Designing a minibinder for ArsC2

The target is the arsenate-mycothiol transferase ArsC2 from Desulfovibrionaceae. The site is a mostly helical surface that mixes charged and nonpolar side chains.

Target sequence: MDRIRVLFVCRHNSGRSQIAEAFLTRFGQGRFEARSAGTEPTAVDPLVIQAMAEVDVDLRGKAAADVRDLLHDSPPYHYVITTSGPDVLKDLPQLPARTARLNWAFPDPEYVTGSKDEQLAAARAIRDDIRTQVIRFLNDF

Starting binder, 65 residues: NESDEEDEEEFKQLLKRATDYLDKGKKDEEKGKKIIKDLEKFKEEHEGKYNLKFIIKLLKDKIKQ

Structure prediction before any mutation:
């Protein structure tokens, strides 16, 4: 059976979409090919690296990718899922007709302020919310 | 409706318990069985409004490893 191809998209590919990619890969039981990208890619946020290491996911050295580079891949993705808010779908390049578009809005961990402990707590909360949403998605398969 | 919001919050908390167990929990069969029991009770109480098939399978598989 061919794997279901899913592309997670946020603005920077520095947190939310990286987290979603990792959890779909971990829990998808080999049924999914998950990738992530950004519309303005930068680098994986150190707080996200730390929060994901706590659940045994190593994102050190993982590169951010540009969504425009990945949407030309063949075969096309079955799902493009935005993780950064409802308006991001309007800014995506033209998607193939077979590709489903979903929007999962999460706060951006990069903009959380406060002490390092407060920033990490927020990153953990965002990580856990994304994990829950990935499981909700998987329950439909 | 406040009842729907309470159900959604309980669902999220049950999924968080389950995924925390899957990600970090040592193989504690009694803890895993308790989580499965609570998920199955939630499913029964809500007459199939919530799909929990996938997460219950993951928990059962972990317990048997």
């Amino acid at each position: 059976m061919d794997r279901i191809r899913v592309l997670f998209v946020c603005r920077h590919n520095s947190g939310r979409s990286q987290i979603a990619e990792a959890f779909l890969t971990r829990f998808g039981q080999g049924r999914f090919e998950a990738r992530s990208a950004g519309t303005e890619p930068t680098a994986v946020d150190p707080l996200v690296i730390q929060a994901m290491a706590e659940v045994d996911v190593d994102l050190r050295g993982k590169a951010a990718a540009d969504v425009r580079d990945l949407l030309h891949d063949s075969p096309p993705y079955h799902y493009v899922i935005t993780t950064s808010g409802p308006d991001v779908l309007k800014d995506l390049p033209q998607l193939p007709a077979r590709t489903a578009r979903l929007n999962w809005a999460f706060p951006d961990p990069e903009y959380v302020t406060g002490s390092k402990d407060e920033q990490l707590a927020a990153a953990r909360a965002i990580r856990d919310d994304i994990r829950t949403q990935v499981i909700r998605f998987l329950n439909d398969f | 409706n406040e009842s729907d919001e309470e159900d959604e919050e309980e669902f999220k908390q049950l999924l968080k318990r389950a995924t925390d167990y899957l990600d970090k929990g040592k193989k504690d069969e009694e803890k895993g069985k308790k989580i499965i029991k609570d998920l199955e009770k939630f499913k029964e109480e809500h007459e199939g409004k919530y799909n929990l098939k996938f997460i219950i399978k993951l928990l059962k598989d972990k317990i048997k490893q």

All structures and binding outcomes here are computed, not measured. Edited residues always belong to the binder, and their contact partners to the target. Each mutant is built from, and compared with, the best design so far.

What happens with Asp20 to Thr, Asp23 to Leu, Lys24 to Phe and Phe54 to Leu? Both aspartates form salt bridges with target Arg131, and Asp23 also with Arg26. Lys24 is peripheral, while Phe54 rests against Phe27, Gln29, Leu138 and Asn139.

Result: The mutant is a far poorer predicted binder, with no reliable placement. Removing the acids that face the arginines is a plausible cause.

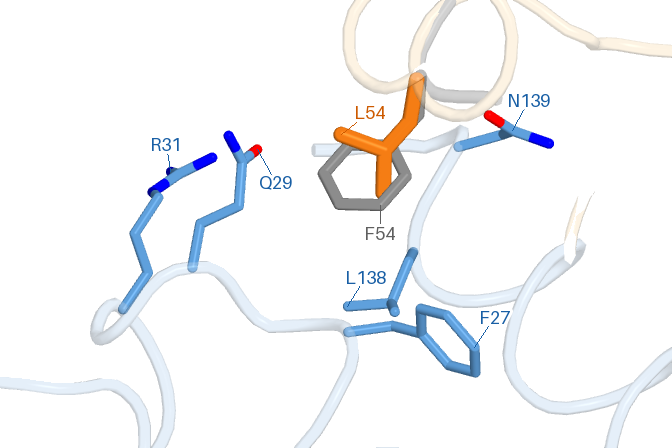
Phe54 to Leu near target Phe27, Gln29 and Leu138, with the old side chain gray, the new one orange and target residues blue. Each close-up shows one of several predicted models, with close polar atoms joined by dashes; the discussion ignores those that don't recur across predictions.

What about Phe11 to Trp, Thr19 to Glu, Asn51 to Gln and Leu58 to Ile? Phe11 lies on target Arg136, Thr19 hydrogen-bonds to Arg131, Asn51 to Asn139, and Leu58 touches Phe27 and Gln29.

Result: This too is a much poorer predicted binder. Its position is uncertain, so contacts cannot explain why.

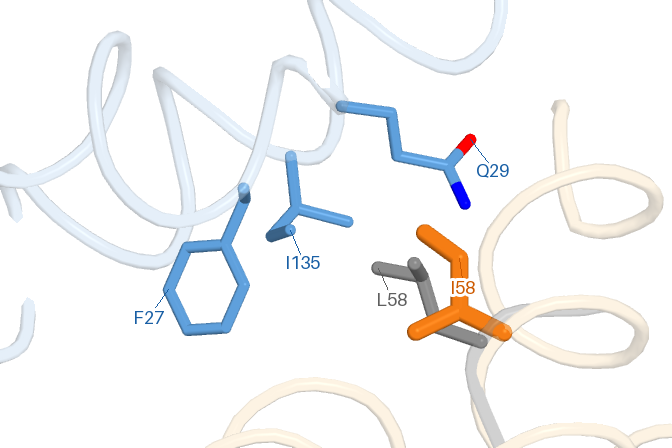
Leu58 to Ile, overlaid on the earlier pose, near target Phe27, Gln29 and Ile135.

How do Glu8 to Asp and Phe54 to Tyr fare? Glu8, in the first helix, pairs with target Arg136, and Phe54, in the third, covers the patch around Leu138.

Result: The pair gives a poorer predicted binder. Asp8 hardly reaches Arg136, while Tyr54 hydrogen-bonds to the Phe27 backbone and leaves Gln29. The hydroxyl may seat the ring less well.

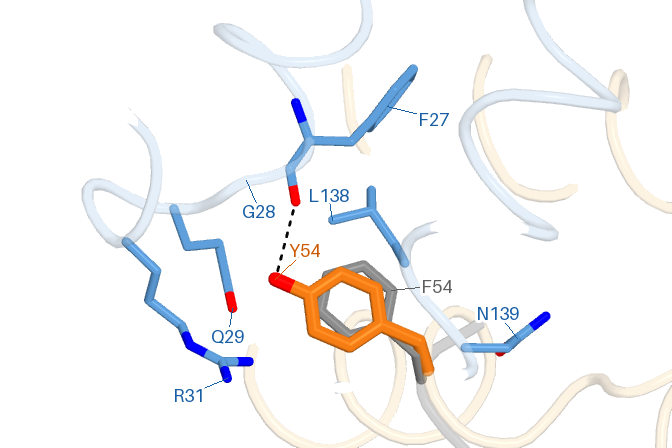
Phe54 to Tyr near target Phe27, Gln29 and Leu138.

What follows from Thr19 to Gly and Asn51 to Lys? Thr19 touches target Arg131 and Ile135, and Asn51, in a loop, hydrogen-bonds with Asn139.

Result: A far better predicted binder emerges, and both edits are kept. Lys51 adds a salt bridge to Asp140, and Gly19 bonds to Arg131 through its backbone. Binder Leu15 and Ile55 gain packing, though Phe54 leaves target Phe27. The new charge pair or a closer fit could be responsible.

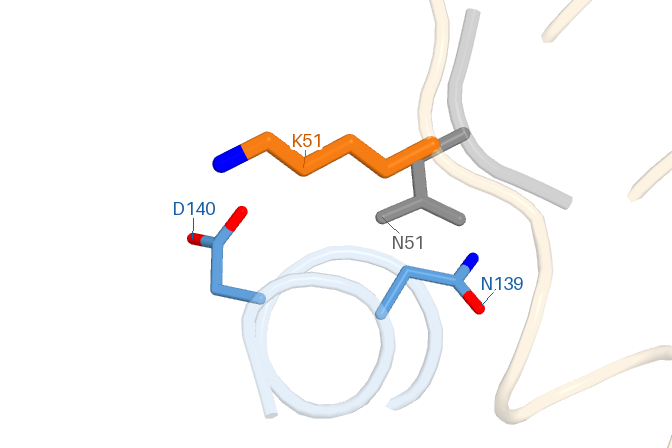
Asn51 to Lys beside target Asn139 and Asp140.

Do Phe11 to Tyr and Leu52 to Val matter? Phe11 lies against target Arg136, while loop residue Leu52 only grazes Asn139.

Result: This is a better predicted binder, so both edits carry forward. Tyr11 stays on Arg136 and adds a hydrogen bond to Asn139, the likelier contribution since Val52 remains marginal.

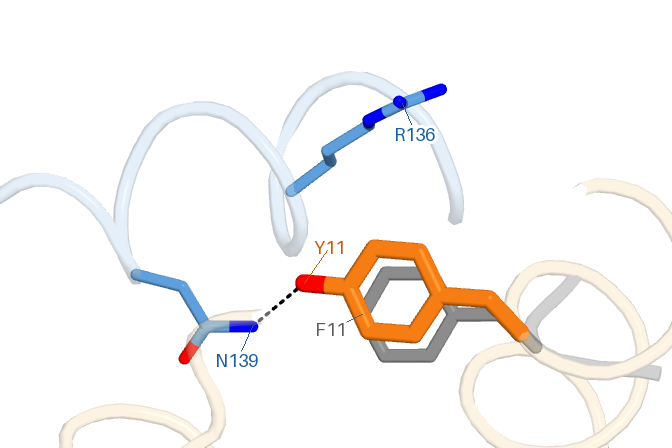
Phe11 to Tyr beside target Arg136 and Asn139.

What of Glu8 to Ser, Leu15 to Glu, Lys24 to Gly and Lys57 to His? Glu8 pairs with target Arg136, Leu15 nestles against Thr132, Ile135 and Arg136, Lys24 touches target Val55, and Lys57 bonds to Gln29.

Result: The mutant is a far poorer predicted binder and sits differently. His57 meets Tyr79 and Leu102, while the other edited residues lose steady contact. Placing a charge against nonpolar Ile135 probably disrupts the original fit.

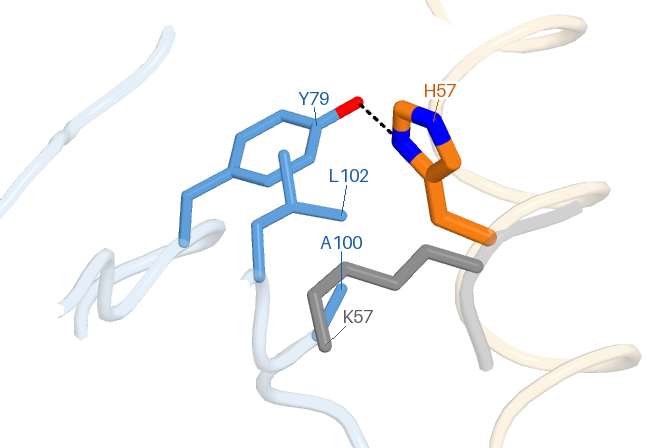
Lys57 to His near target Tyr79 and Leu102, with the old binder overlaid on the new pose.

How about Lys16 to Asp, Gly25 to Pro, Lys43 to His and Ile55 to Val? Lys16 pairs with target Asp128 but lies near positive Arg131. Ile55 touches Ile135 and Asn139, and the other two make no lasting contact.

Result: Together they make a better predicted binder, and all four stay. Asp16 takes over the Arg131 salt bridge from binder Asp20, and binder Val55 retains the isoleucine's contacts. Pairing with Arg131 may outweigh repulsion from Asp128, though no edit is tested alone.

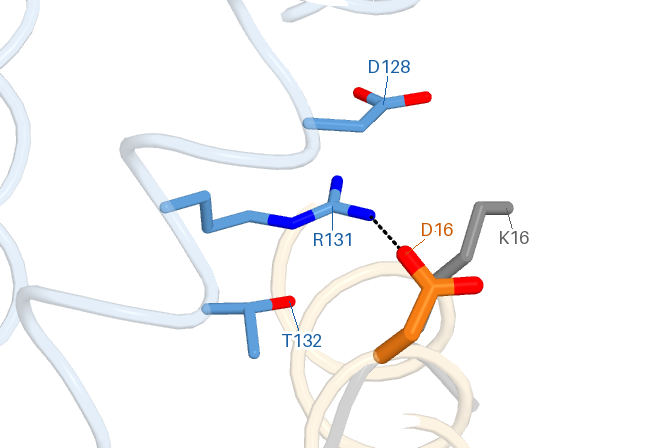
Lys16 to Asp near target Asp128 and Arg131.

What comes of Asp20 to Gln, Asp23 to Arg, Lys53 to Thr and Asp61 to Ile? Asp23 bridges target Arg26 and Arg131, Asp61 hydrogen-bonds to Gln29, and the others only brush the target.

Result: The design is a much poorer predicted binder. Gln20 bonds to Asp128, but Ile61 loses the Gln29 bond, and Arg23 gives up both salt bridges and sits near Arg127. That charge reversal is the likeliest cost.

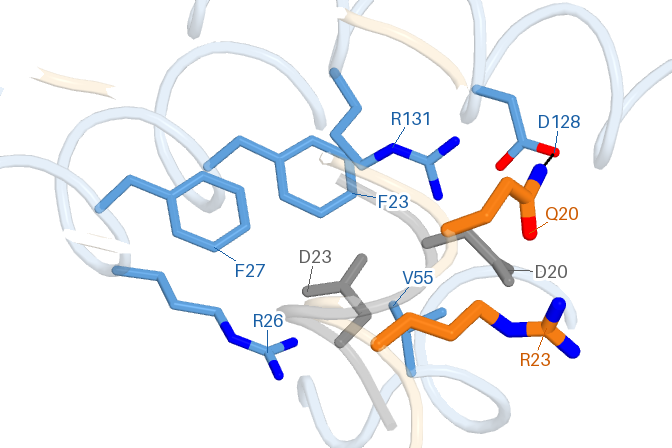
Asp23 to Arg and Asp20 to Gln near target Arg26, Asp128 and Arg131.

How does the third helix respond to Val55 to Tyr and Lys57 to Thr? The valine sits against target Ile135 and Asn139, the lysine against Gln29.

Result: This far poorer predicted binder finds no dependable position. Tyrosine may be too bulky for a space that accepts valine or isoleucine.

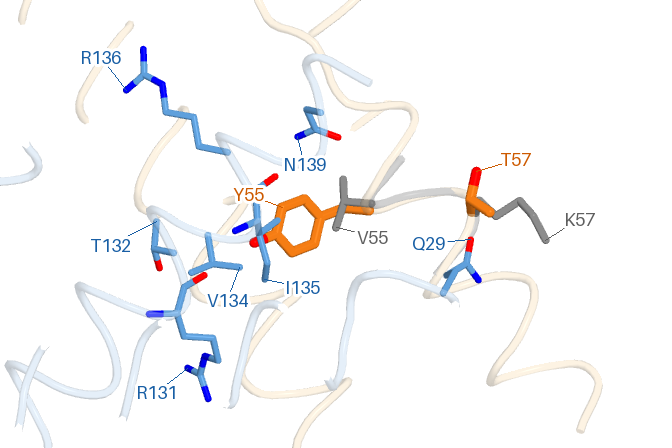
Val55 to Tyr and Lys57 to Thr, overlaid on the earlier pose, near target Gln29, Ile135 and Asn139.

What do Lys51 to Arg and Asp61 to Gln do? Lys51 now contacts target Asn139 without bridging to Asp140, and Asp61 bonds to Gln29.

Result: The mutant is a comparable predicted binder and is not kept. Gln61 preserves its hydrogen bond and Arg51 restores the Asp140 bridge, which suggests that bridge adds little.

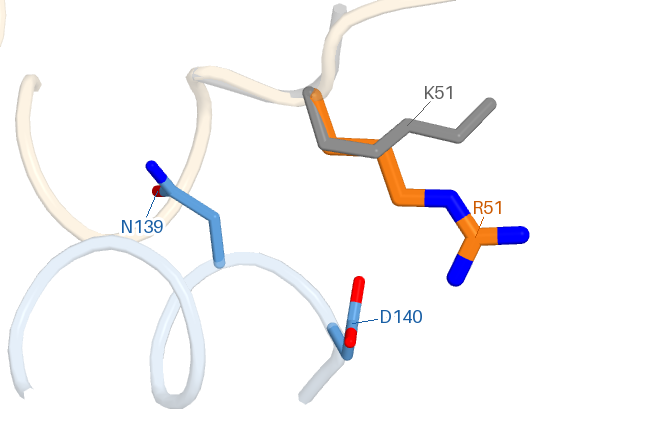
Lys51 to Arg beside target Asn139 and Asp140.

And Asp23 to Glu with Phe54 to Trp? Asp23 pairs with target Arg26 and Arg131, while Phe54 now lies among Gly28, Gln29, Phe32, Leu138, Asn139 and Phe141.

Result: As a predicted binder it is about equal, and neither edit stays. Glu23 bridges only to Arg26, while Trp54 reaches Arg31 and bonds to the Phe27 backbone. Gains and losses may cancel.

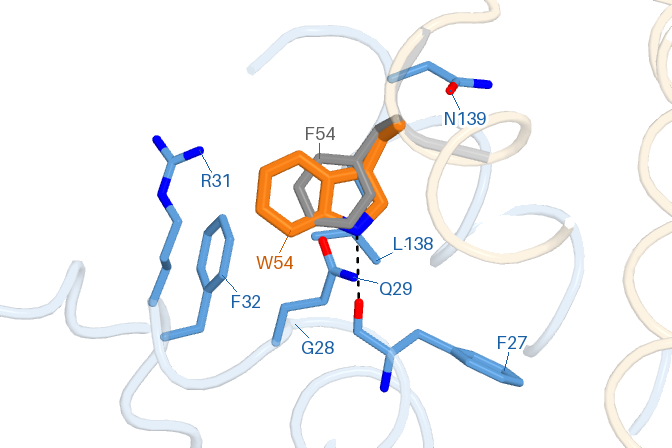
Phe54 to Trp near target Phe27, Arg31 and Phe32.

Where do Asp20 to Asn, Leu22 to Val, Lys51 to Glu and Phe54 to Tyr lead? Asp20 skims target Arg131, Leu22 touches Phe27, Lys51 holds Asn139, and Phe54 covers the Phe32 patch.

Result: They yield a poorer predicted binder. Asn20 bonds to Arg131, and Val22 and Glu51 keep their partners. Tyr54 trades much of its packing for bonds to the Phe27 and Gly28 backbone. That trade may hurt, as may an acid near Asp140.

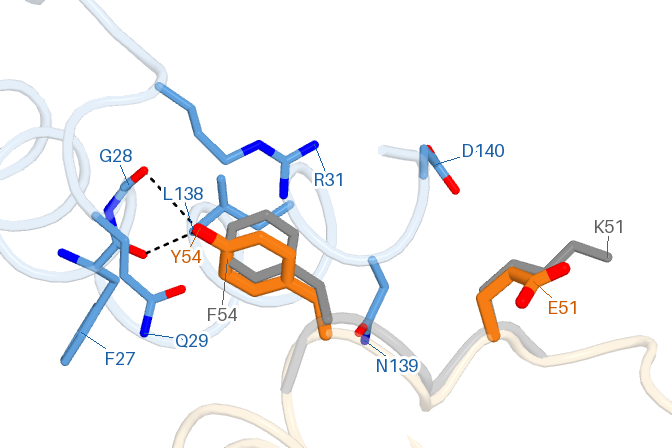
Phe54 to Tyr and Lys51 to Glu near target Phe27, Gly28, Asn139 and Asp140.

What changes with Glu8 to Arg and Asp20 to Glu? Glu8 has its salt bridge to target Arg136, and Asp20 scarcely meets Arg131.

Result: This similar predicted binder is set aside. Arg8 loses steady contact and Glu20 stays marginal, so the Arg136 bridge appears dispensable.

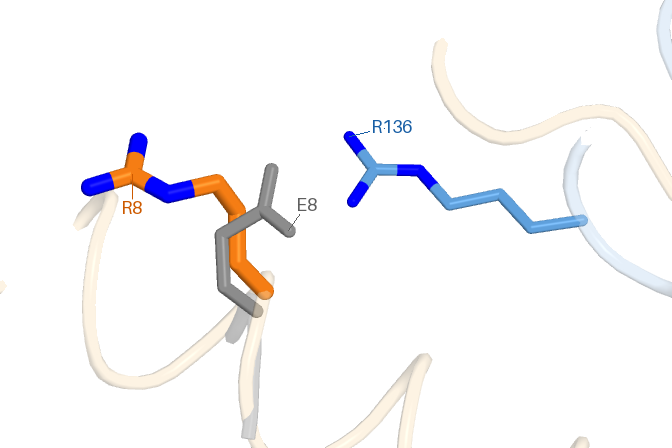
Glu8 to Arg with target Arg136.

What is the effect of Lys24 to Ala, Lys26 to Glu, Phe54 to Ala and Ile56 to Val? Only Phe54 steadily touches the target, around Phe32 and Leu138.

Result: The mutant is about as good a predicted binder and is not adopted. Ala54 retains only Leu138 and Asn139, but binder Gly19 and Asp20 regain bonds to Arg131, perhaps compensating.

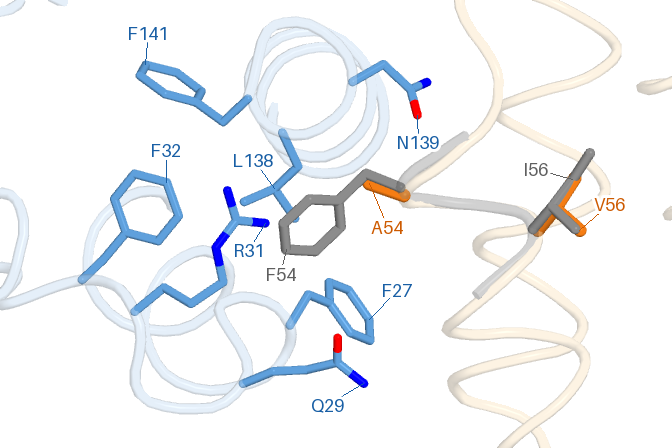
Phe54 to Ala and Ile56 to Val with target Phe32, Leu138 and Phe141.

How do Tyr11 to Gln and Leu22 to Phe play out in the first helix? Tyr11 engages target Arg136 and Asn139, and Leu22 leans on Phe27.

Result: A much poorer predicted binder follows. Phe22 still meets Phe27, but Gln11 loses the Asn139 bond and hardly touches Arg136, which also parts from binder Glu8. The missing ring is a likely cause, although crowding by Phe22 remains possible.

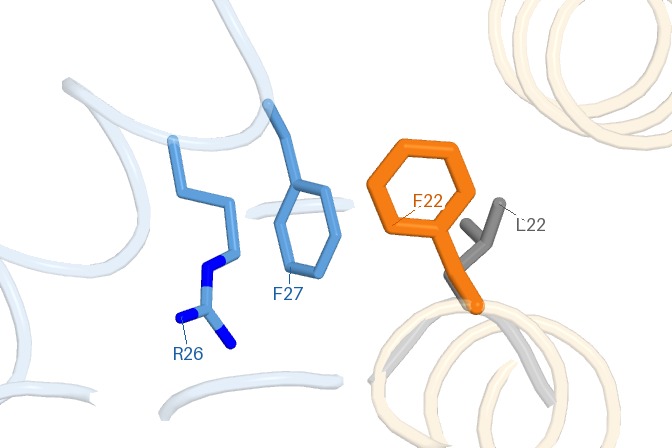
Leu22 to Phe near target Arg26 and Phe27.

What about Leu22 to Ile, Asp23 to Glu, Phe54 to Ala and Leu59 to Ala? The first three contact target Phe27, the Arg26 and Arg131 pair, and the Phe32 patch, respectively. Leu59 has no steady partner.

Result: This is a poorer predicted binder. Ile22 keeps Phe27, but Glu23 loses the Arg131 salt bridge, Ala54 covers less, and binder Leu15 leaves Ile135. Glu23 and Ala54 each appeared in neutral mutants, so losses may accumulate, or Ala59 may loosen the binder's fold.

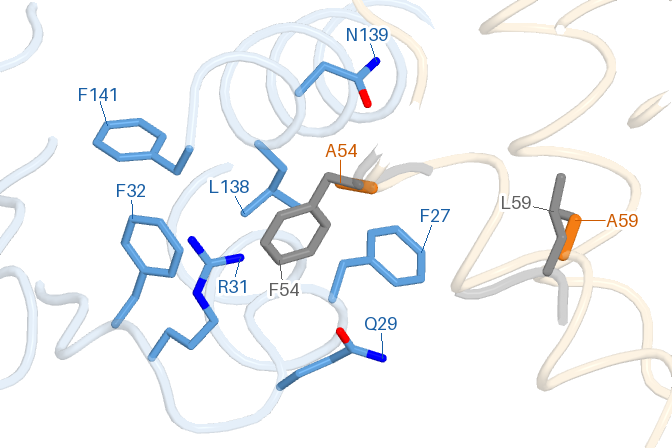
Phe54 to Ala and Leu59 to Ala with target Phe27, Phe32 and Leu138.

The best design overall, a far better predicted binder than the start with a confidently modelled interface, carries Tyr11, Asp16, Gly19, Pro25, His43, Lys51, Val52 and Val55.

Final sequence: NESDEEDEEEYKQLLDRAGDYLDKPKKDEEKGKKIIKDLEKFHEEHEGKYKVKFVIKLLKDKIKQ

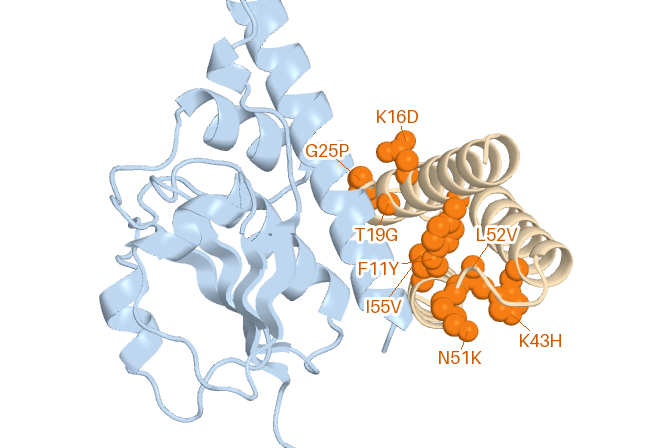
The final complex, with the target pale blue, the binder pale orange and side chains that differ from the start as orange spheres.

Because edits came in groups, the preference at each position is an inference. The predictions favor acids at binder positions 16 and 23, facing target Arg131 and, for 23, Arg26. They favor tyrosine at 11 against target Arg136 and Asn139, and glycine at 19 together with a basic residue at 51. Aliphatic side chains suit binder positions 15 and 55, on target Ile135, and 22 and 58, on target Phe27. Binder position 54 accepts phenylalanine, tryptophan or sometimes alanine, but both tyrosine mutants fare worse. The predictions also argue against a charge at 15, losing the acid at 23 or the ring at 11, and a bulky ring at 55.